# Shaping a minibinder against a PRORP repeat region

The target was the pentacotripeptide-repeat region of a PRORP domain-containing protein from the flowering plant group Pentapetalae.

Target sequence: MKASGIKPTLNTYHPLISACKKDKIDLVEKILEDMSRLNLSPDRVVYNELIQCFVWHGDIQKANVLCSEMSNVGILPDKMTYNSLITGCLKEGNLHGAKDLFDDMIAKEVGPNDGTFNTLIEGHCKVKDFDGASVWYREMLKIGFLPSVAVCNELVSGLTDEGRVKEAEIICSEMSMKGVSETSHEDLLASPIK

The starting design was a helical minibinder of 80 residues: PSEEEELSEELELILEALESGKASFGELFVMVVKIEEHAELQKRLRERLQKFKDKDPEFYNTFMELYNAYEEKRKKAENQ

Predicted structure:
Amino acid sequence: MKASGIKPTLNTYHPLISACKKDKIDLVEKILEDMSRLNLSPDRVVYNELIQCFVWHGDIQKANVLCSEMSNVGILPDKMTYNSLITGCLKEGNLHGAKDLFDDMIAKEVGPNDGTFNTLIEGHCKVKDFDGASVWYREMLKIGFLPSVAVCNELVSGLTDEGRVKEAEIICSEMSMKGVSETSHEDLLASPIK
Amino acid sequence: PSEEEELSEELELILEALESGKASFGELFVMVVKIEEHAELQKRLRERLQKFKDKDPEFYNTFMELYNAYEEKRKKAENQ
Repeated sequence: MKASGIKPTLNTYHPLISACKKDKIDLVEKILEDMSRLNLSPDRVVYNELIQCFVWHGDIQKANVLCSEMSNVGILPDKMTYNSLITGCLKEGNLHGAKDLFDDMIAKEVGPNDGTFNTLIEGHCKVKDFDGASVWYREMLKIGFLPSVAVCNELVSGLTDEGRVKEAEIICSEMSMKGVSETSHEDLLASPIK
Repeated sequence: PSEEEELSEELELILEALESGKASFGELFVMVVKIEEHAELQKRLRERLQKFKDKDPEFYNTFMELYNAYEEKRKKAENQ
């Protein structure tokens, strides 16, 4: 006679899903099959991890389907959900879709964080939309967030490479005044040939 | 009975379920967590999983990949 049964819960599976690196989507799918056999329905943590995995893997359509499934079972998208989907749009170069997601985030009263803005600025820089990146930088400061040093350096470097040195200098000055200092800002602006 | 004796009995029950094709990844992982402080039980689990490999290589390979990924992440978190 067996003395006890082991009953996994969603908390059993959270560390397993978290341990799968984003590039191990086939392992995540095996975990989901295991959960399904035990009649465990995904929660917010599981949905967000899945969405992140599919965005990283480049399957933005599946990420969108998962977000819809999440909503249909009564689990509303949160900050992590929106940030993942915005990243997905930006990886596809879909700047308009990223803006629409941000506006939806605001309309749904899901407050963006510094990660939201850093993702938007970086994504616009990657496609060389420095006008858009600068708009997001300004919005970030207006709301009271400070961009990461890495994102600032990317924006400053991108503007400088396009010959928009005055705009880059203004951003460096603003960063210095707000206490985000980085010696590489001066190096990026101090070209010996001008 | 001692905690180790109770865990040993639970481990045998889950290993019997594994060998009959009734264990899930989740059930094995609950056991992995419970026996983290018990080196002899960890060794027994790994040895029995290795013997099970011939019966269901796909299950074995998948679970070992999951377990190794979990251990790698846990070791990194401990070093930080």

The site on the target comprised a loop around Ile6 and Pro8, a helix bearing Thr12, Leu16 and Ala19, and another bearing Leu27, Lys30, Ile31 and Asp34. Nothing was assayed: all structures and effects on binding were predicted by a model.

## Helix 2 and the margins of the interface

The first mutant carried E72D, shortening a glutamate on binder helix 4 that made no lasting contact with the target. Our model estimated that binding did not change. The aspartate kept the charge and likewise stayed clear of the target, and the starting design was retained.

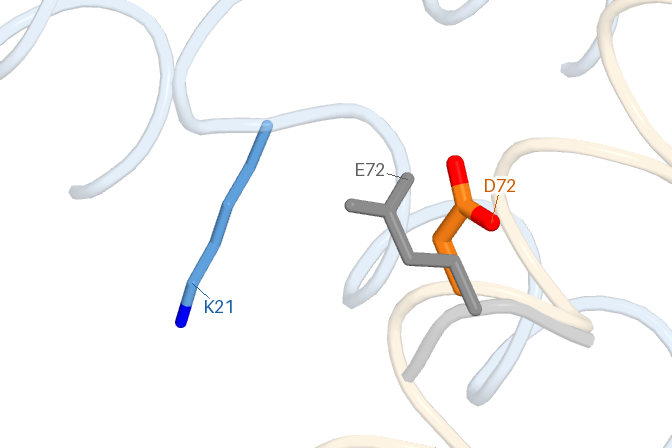
E72D near target Lys21, with the old side chain gray, the new one orange and the target blue. Each close-up shows one of several predicted models, with close polar atoms joined by dashes; only those that persist from model to model count as bonds in the text.

F25L replaced a helix 2 phenylalanine that lay against target Asp34 and hydrogen-bonded to it through the backbone. According to the model, it likely had no effect on binding, and it was set aside. Leucine preserved both interactions, suggesting that the ring was dispensable.

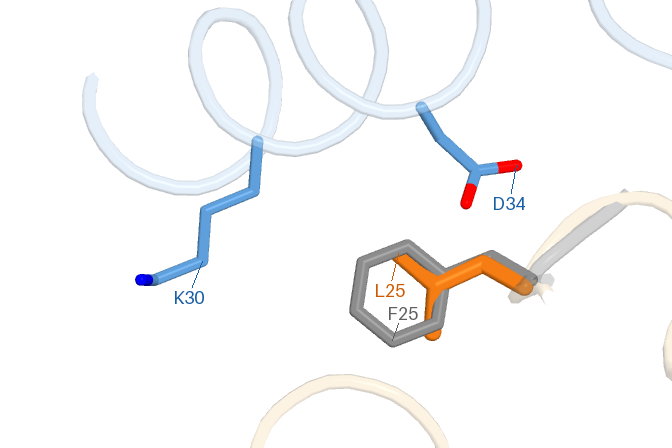
F25L beside target Lys30 and Asp34.

V30D put an acid in place of a helix 2 valine that touched target Ile6, Pro8 and Thr12. Against the starting design, this mutant was predicted to bind better, and it became the best design so far. The aspartate lost target Pro8, kept the other contacts and hydrogen-bonded to target Thr12. Pairing with this polar neighbor may have helped, although the gain did not prove the bond necessary.

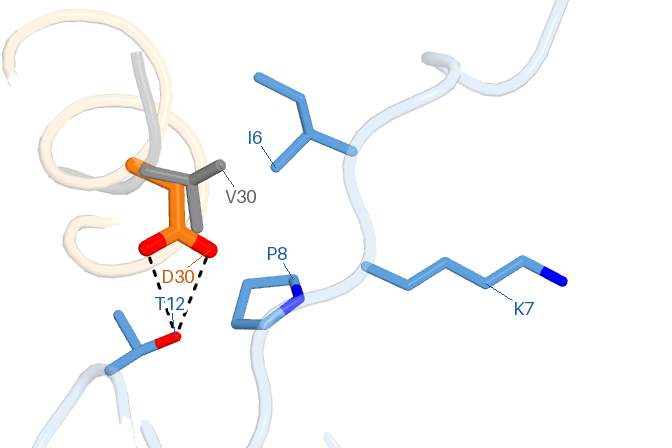
V30D among target Ile6, Lys7, Pro8 and Thr12.

On this new background, F25L again removed the ring beside target Asp34. The model estimated unchanged binding, and the replacement was not kept. Leucine held the backbone bond and also reached target Lys30, while binder Gly26 lost its backbone hydrogen bond to target Tyr13.

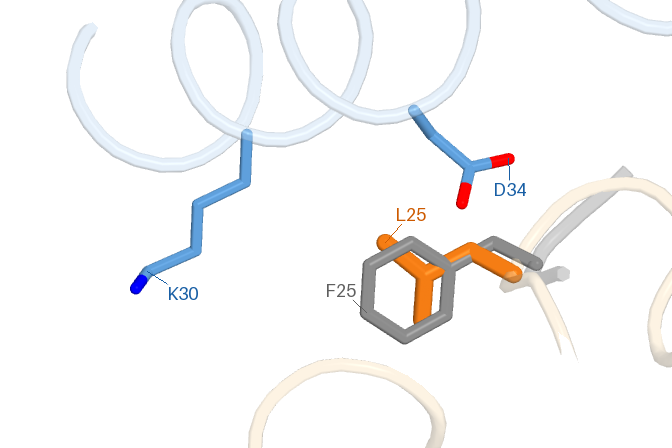
F25L with target Lys30 and Asp34.

F25L/D30I/M31I/H38Y altered the binder's Phe25 (against target Asp34), Asp30 (against target Ile6 and Thr12), Met31 (against target Ile6) and His38, a loop residue without a steady partner. Judging by the model, binding likely stayed the same, so the V30D design stood. Binder Ile30 traded the hydrogen bond for contact with target Pro8, and binder Glu65 gained a salt bridge to target Lys24. Such gains may have offset the lost bond.

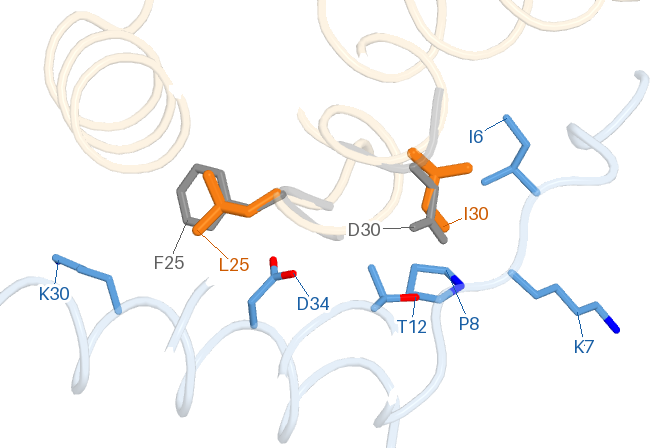
D30I and F25L with target Ile6, Pro8, Thr12, Lys30 and Asp34.

L13M/I14V/E16K/F25R changed three helix 1 residues along with the phenylalanine beside target Asp34. Binder Leu13 and Ile14 had touched target Ser4, the latter also target Ile6, while binder Glu16 had no regular contact. Compared with the best design so far, predicted binding was far worse. The mutant could not be placed reliably on the target. Arginine near target Lys30 might have caused repulsion, but no replacement was isolated.

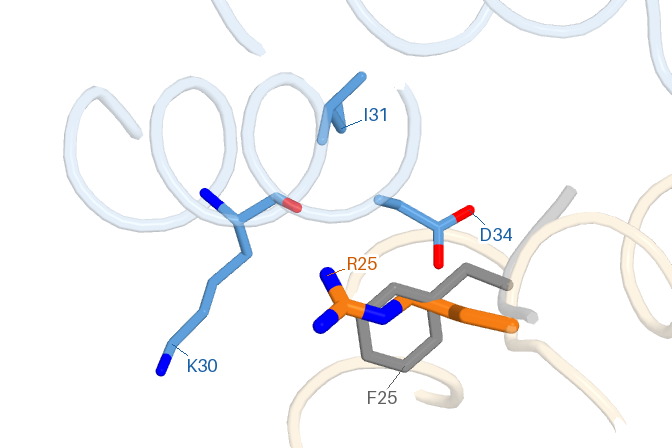
F25R, overlaid on the earlier design's pose, near target Lys30, Ile31 and Asp34.

## Facing the target's helices

L66F enlarged a helix 4 leucine that rested on target Leu27 and Ile31. Our model estimated that this sharply diminished binding. No dependable arrangement of the complex emerged, plausibly because a rigid ring did not fit the space that leucine had filled.

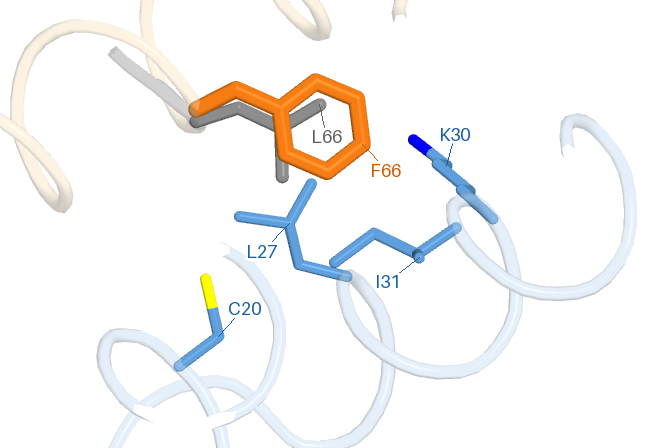
L66F among target Cys20, Leu27, Lys30 and Ile31.

K22G/M31W/L66H/K73H replaced that same leucine, a loop lysine without stable contacts, the methionine on target Ile6, and the helix 4 lysine that hydrogen-bonded to target Ser18. The model indicated that binding was likely much weaker. Again the binder's placement was uncertain. Histidine fitted the idea that position 66 disfavored rings, though the other replacements could have contributed.

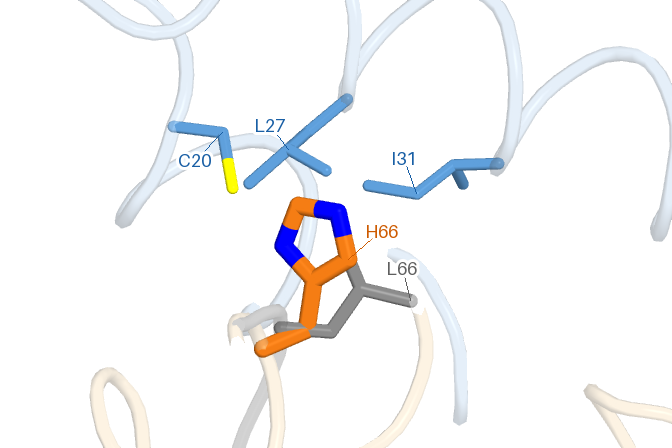
L66H, overlaid on the earlier design's pose, near target Cys20, Leu27 and Ile31.

F25Y added a hydroxyl to the ring beside target Asp34. Predicted binding matched that of the V30D design, which remained the best so far. Tyrosine made the same contacts, consistent with a backbone bond that several side chains could support.

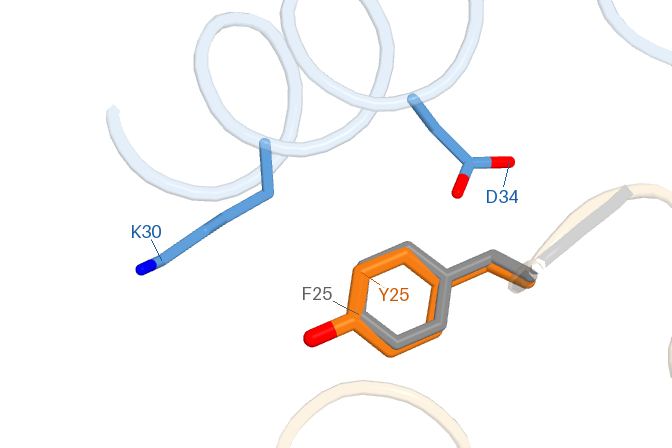
F25Y beside target Lys30 and Asp34.

E65N exchanged a helix 4 glutamate lying on target Leu27 for a shorter, neutral residue. The model estimated no change in binding, and the mutant was set aside. Asparagine still reached that leucine, so the contact apparently needed no charge.

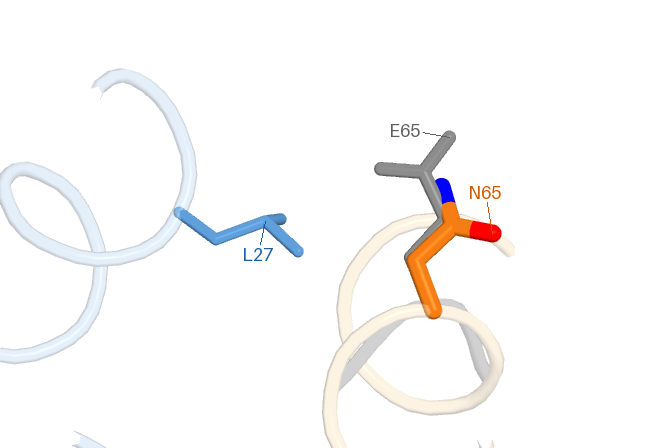
E65N beside target Leu27.

F29T removed a helix 2 ring that covered target Pro15 and Leu16. By the model's account, binding likely fell steeply. Threonine only grazed target Leu16, and although binder Tyr70 now touched that residue, it apparently could not make up for the lost nonpolar surface.

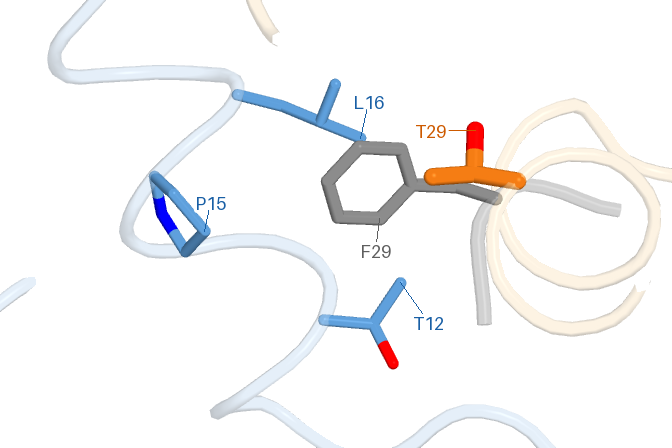
F29T facing target Thr12, Pro15 and Leu16.

## Helix 1, the adjoining loop and the helical face

I14T made a helix 1 residue that touched target Ser4 and Ile6 smaller and more polar. Relative to the best design so far, the prediction was equivalent, and the replacement was dropped. Threonine merely brushed target Ile6, suggesting that close packing here contributed little.

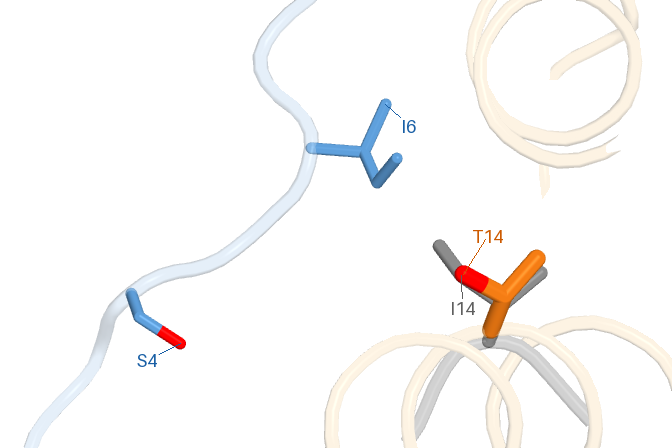
I14T near target Ser4 and Ile6.

K22S/A23G/D30A/L66M changed two loop residues without steady contacts, the aspartate bonded to target Thr12, and the leucine on target Leu27 and Ile31. Our model estimated similar binding, and none was kept. Alanine scarcely reached the target, whereas methionine retained the leucine's partners and added target Lys30. A flexible chain seemed acceptable at position 66, and the hydrogen bond at position 30 again looked dispensable.

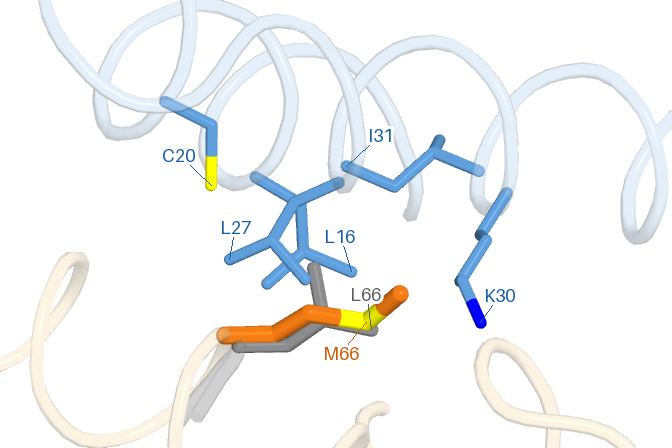
L66M among target Leu16, Cys20, Leu27, Lys30 and Ile31.

S20M lengthened a helix 1 serine that had no lasting contact. According to the model, binding was likely unaffected, leaving the V30D design in place. Methionine reached target Met1, but a contact at the chain's tip probably offered little.

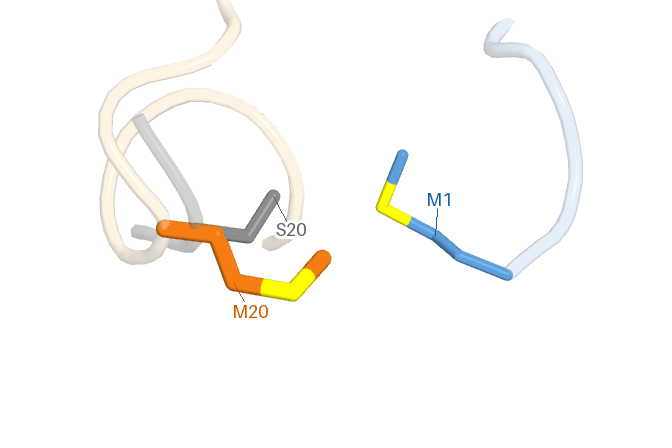
S20M beside target Met1.

## Helix 4 and the surface around target Cys20

A23E/F25L/E27R/A69Y replaced a loop alanine without a stable partner and residues touching target Asp34, Pro8 and Lys24, respectively. Against the best design so far, computed binding was far worse. Binder Tyr69 hydrogen-bonded to target Ala19 and Asp23, yet binder Tyr70 lost target Pro15, and bonds to target Tyr13 and the Ser18 backbone disappeared. The bulky tyrosine may have displaced its neighbors, though the altered charges could also have mattered.

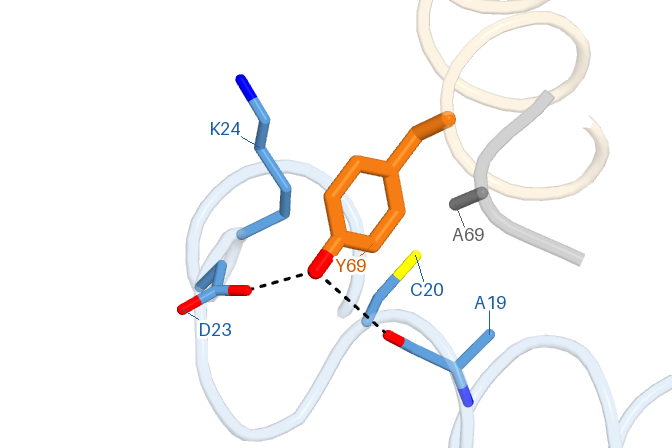
A69Y with target Ala19, Cys20, Asp23 and Lys24.

F25L/D30I/L66I/A69L introduced aliphatic residues on helices 2 and 4. The old residues had touched, in order, target Asp34, Ile6 and Thr12, Leu27 and Ile31, and Lys24. Our model estimated that binding improved, making this the best design so far. Binder Ile66 added target Leu16 and Cys20, binder Leu69 lay across target Ala19, Cys20 and Asp23, and binder Ile30 regained target Pro8. Because F25L and D30I had appeared in a neutral mutant, fuller packing by helix 4 was a plausible cause, though it was never tested alone.

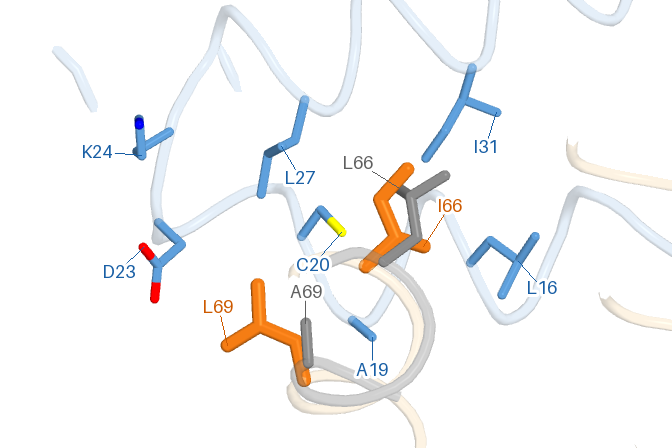
L66I and A69L among target Leu16, Ala19, Cys20, Asp23, Lys24, Leu27 and Ile31.

From that design, L13A/L25Q/L69I/K73N altered the leucines on target Ala3 and Ser4, on Lys30 and Asp34, and around Cys20, plus the lysine on target Ala19. The model suggested that binding likely dropped greatly. Binder Ala13 lost steady contact, Asn73 only skimmed the target, and Ile69 no longer reached target Asp23. Binder Ile66 also left target Cys20, so several small losses may have added up.

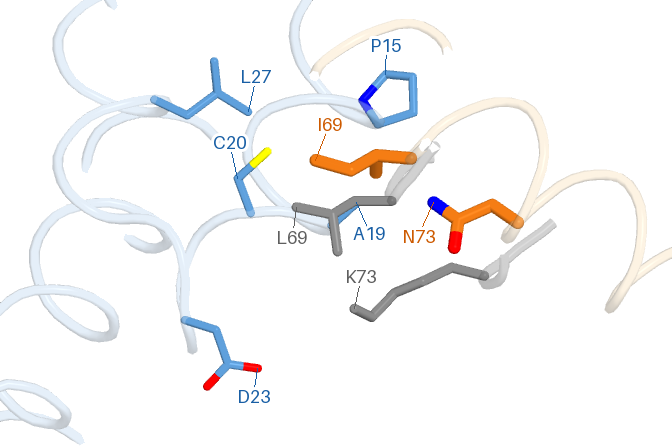
L69I and K73N near target Pro15, Ala19, Cys20, Asp23 and Leu27.

L25F/I30V/K34E/L69Y replaced the leucines by target Asp34 and Cys20, the isoleucine on target Ile6, Pro8 and Thr12, and a helix 2 lysine that grazed target Ile6. Compared with the best design so far, it was predicted to bind worse. Valine lost target Pro8, and tyrosine touched target Lys24 instead of Asp23. Poorer packing at either position could have been responsible.

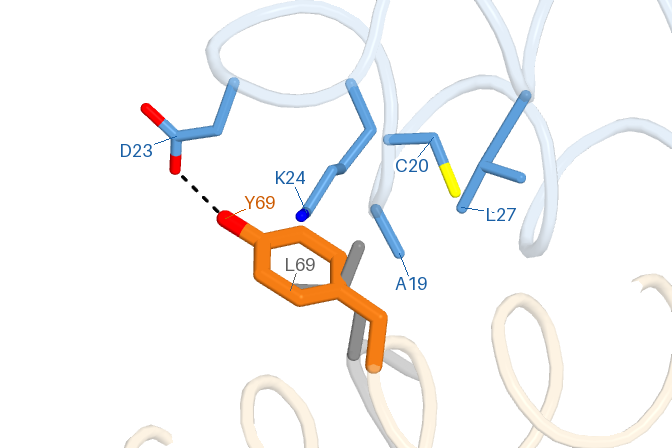
L69Y among target Ala19, Cys20, Asp23, Lys24 and Leu27.

## The interface as a whole

The best design overall differed from the start by F25L/V30I/L66I/A69L. It was predicted to bind far better than the start, with a confidently modelled interface.

Final sequence: PSEEEELSEELELILEALESGKASLGELFIMVVKIEEHAELQKRLRERLQKFKDKDPEFYNTFMEIYNLYEEKRKKAENQ

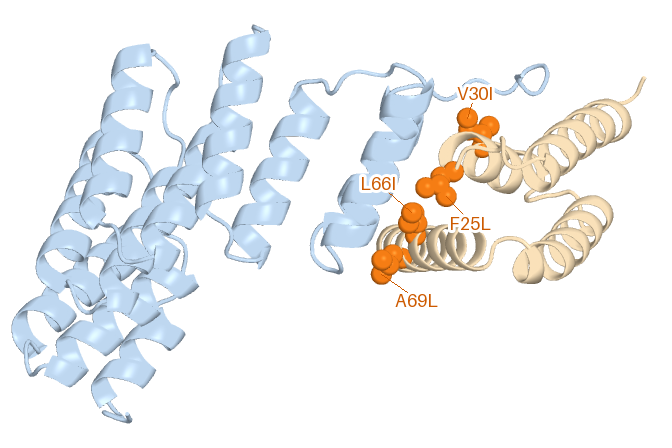
The final complex, with the target pale blue, the binder pale orange and side chains that differ from the start as orange spheres.

The predictions favored a largely nonpolar face on binder helices 2 and 4: a large hydrophobic residue, phenylalanine, at position 29 over target Leu16, a nonaromatic hydrophobic chain at 66 against target Leu27 and Ile31, and leucine at 69 over target Ala19 and Cys20. Binder position 30 accommodated either aspartate or isoleucine, while 25 accepted leucine, phenylalanine or tyrosine, each keeping the backbone bond to target Asp34.

The predictions argued most clearly against a small polar residue at binder position 29 and a ring at 66. Tyrosine at 69 and arginine or glutamine at 25 also looked worth avoiding, although that evidence came only from combined replacements.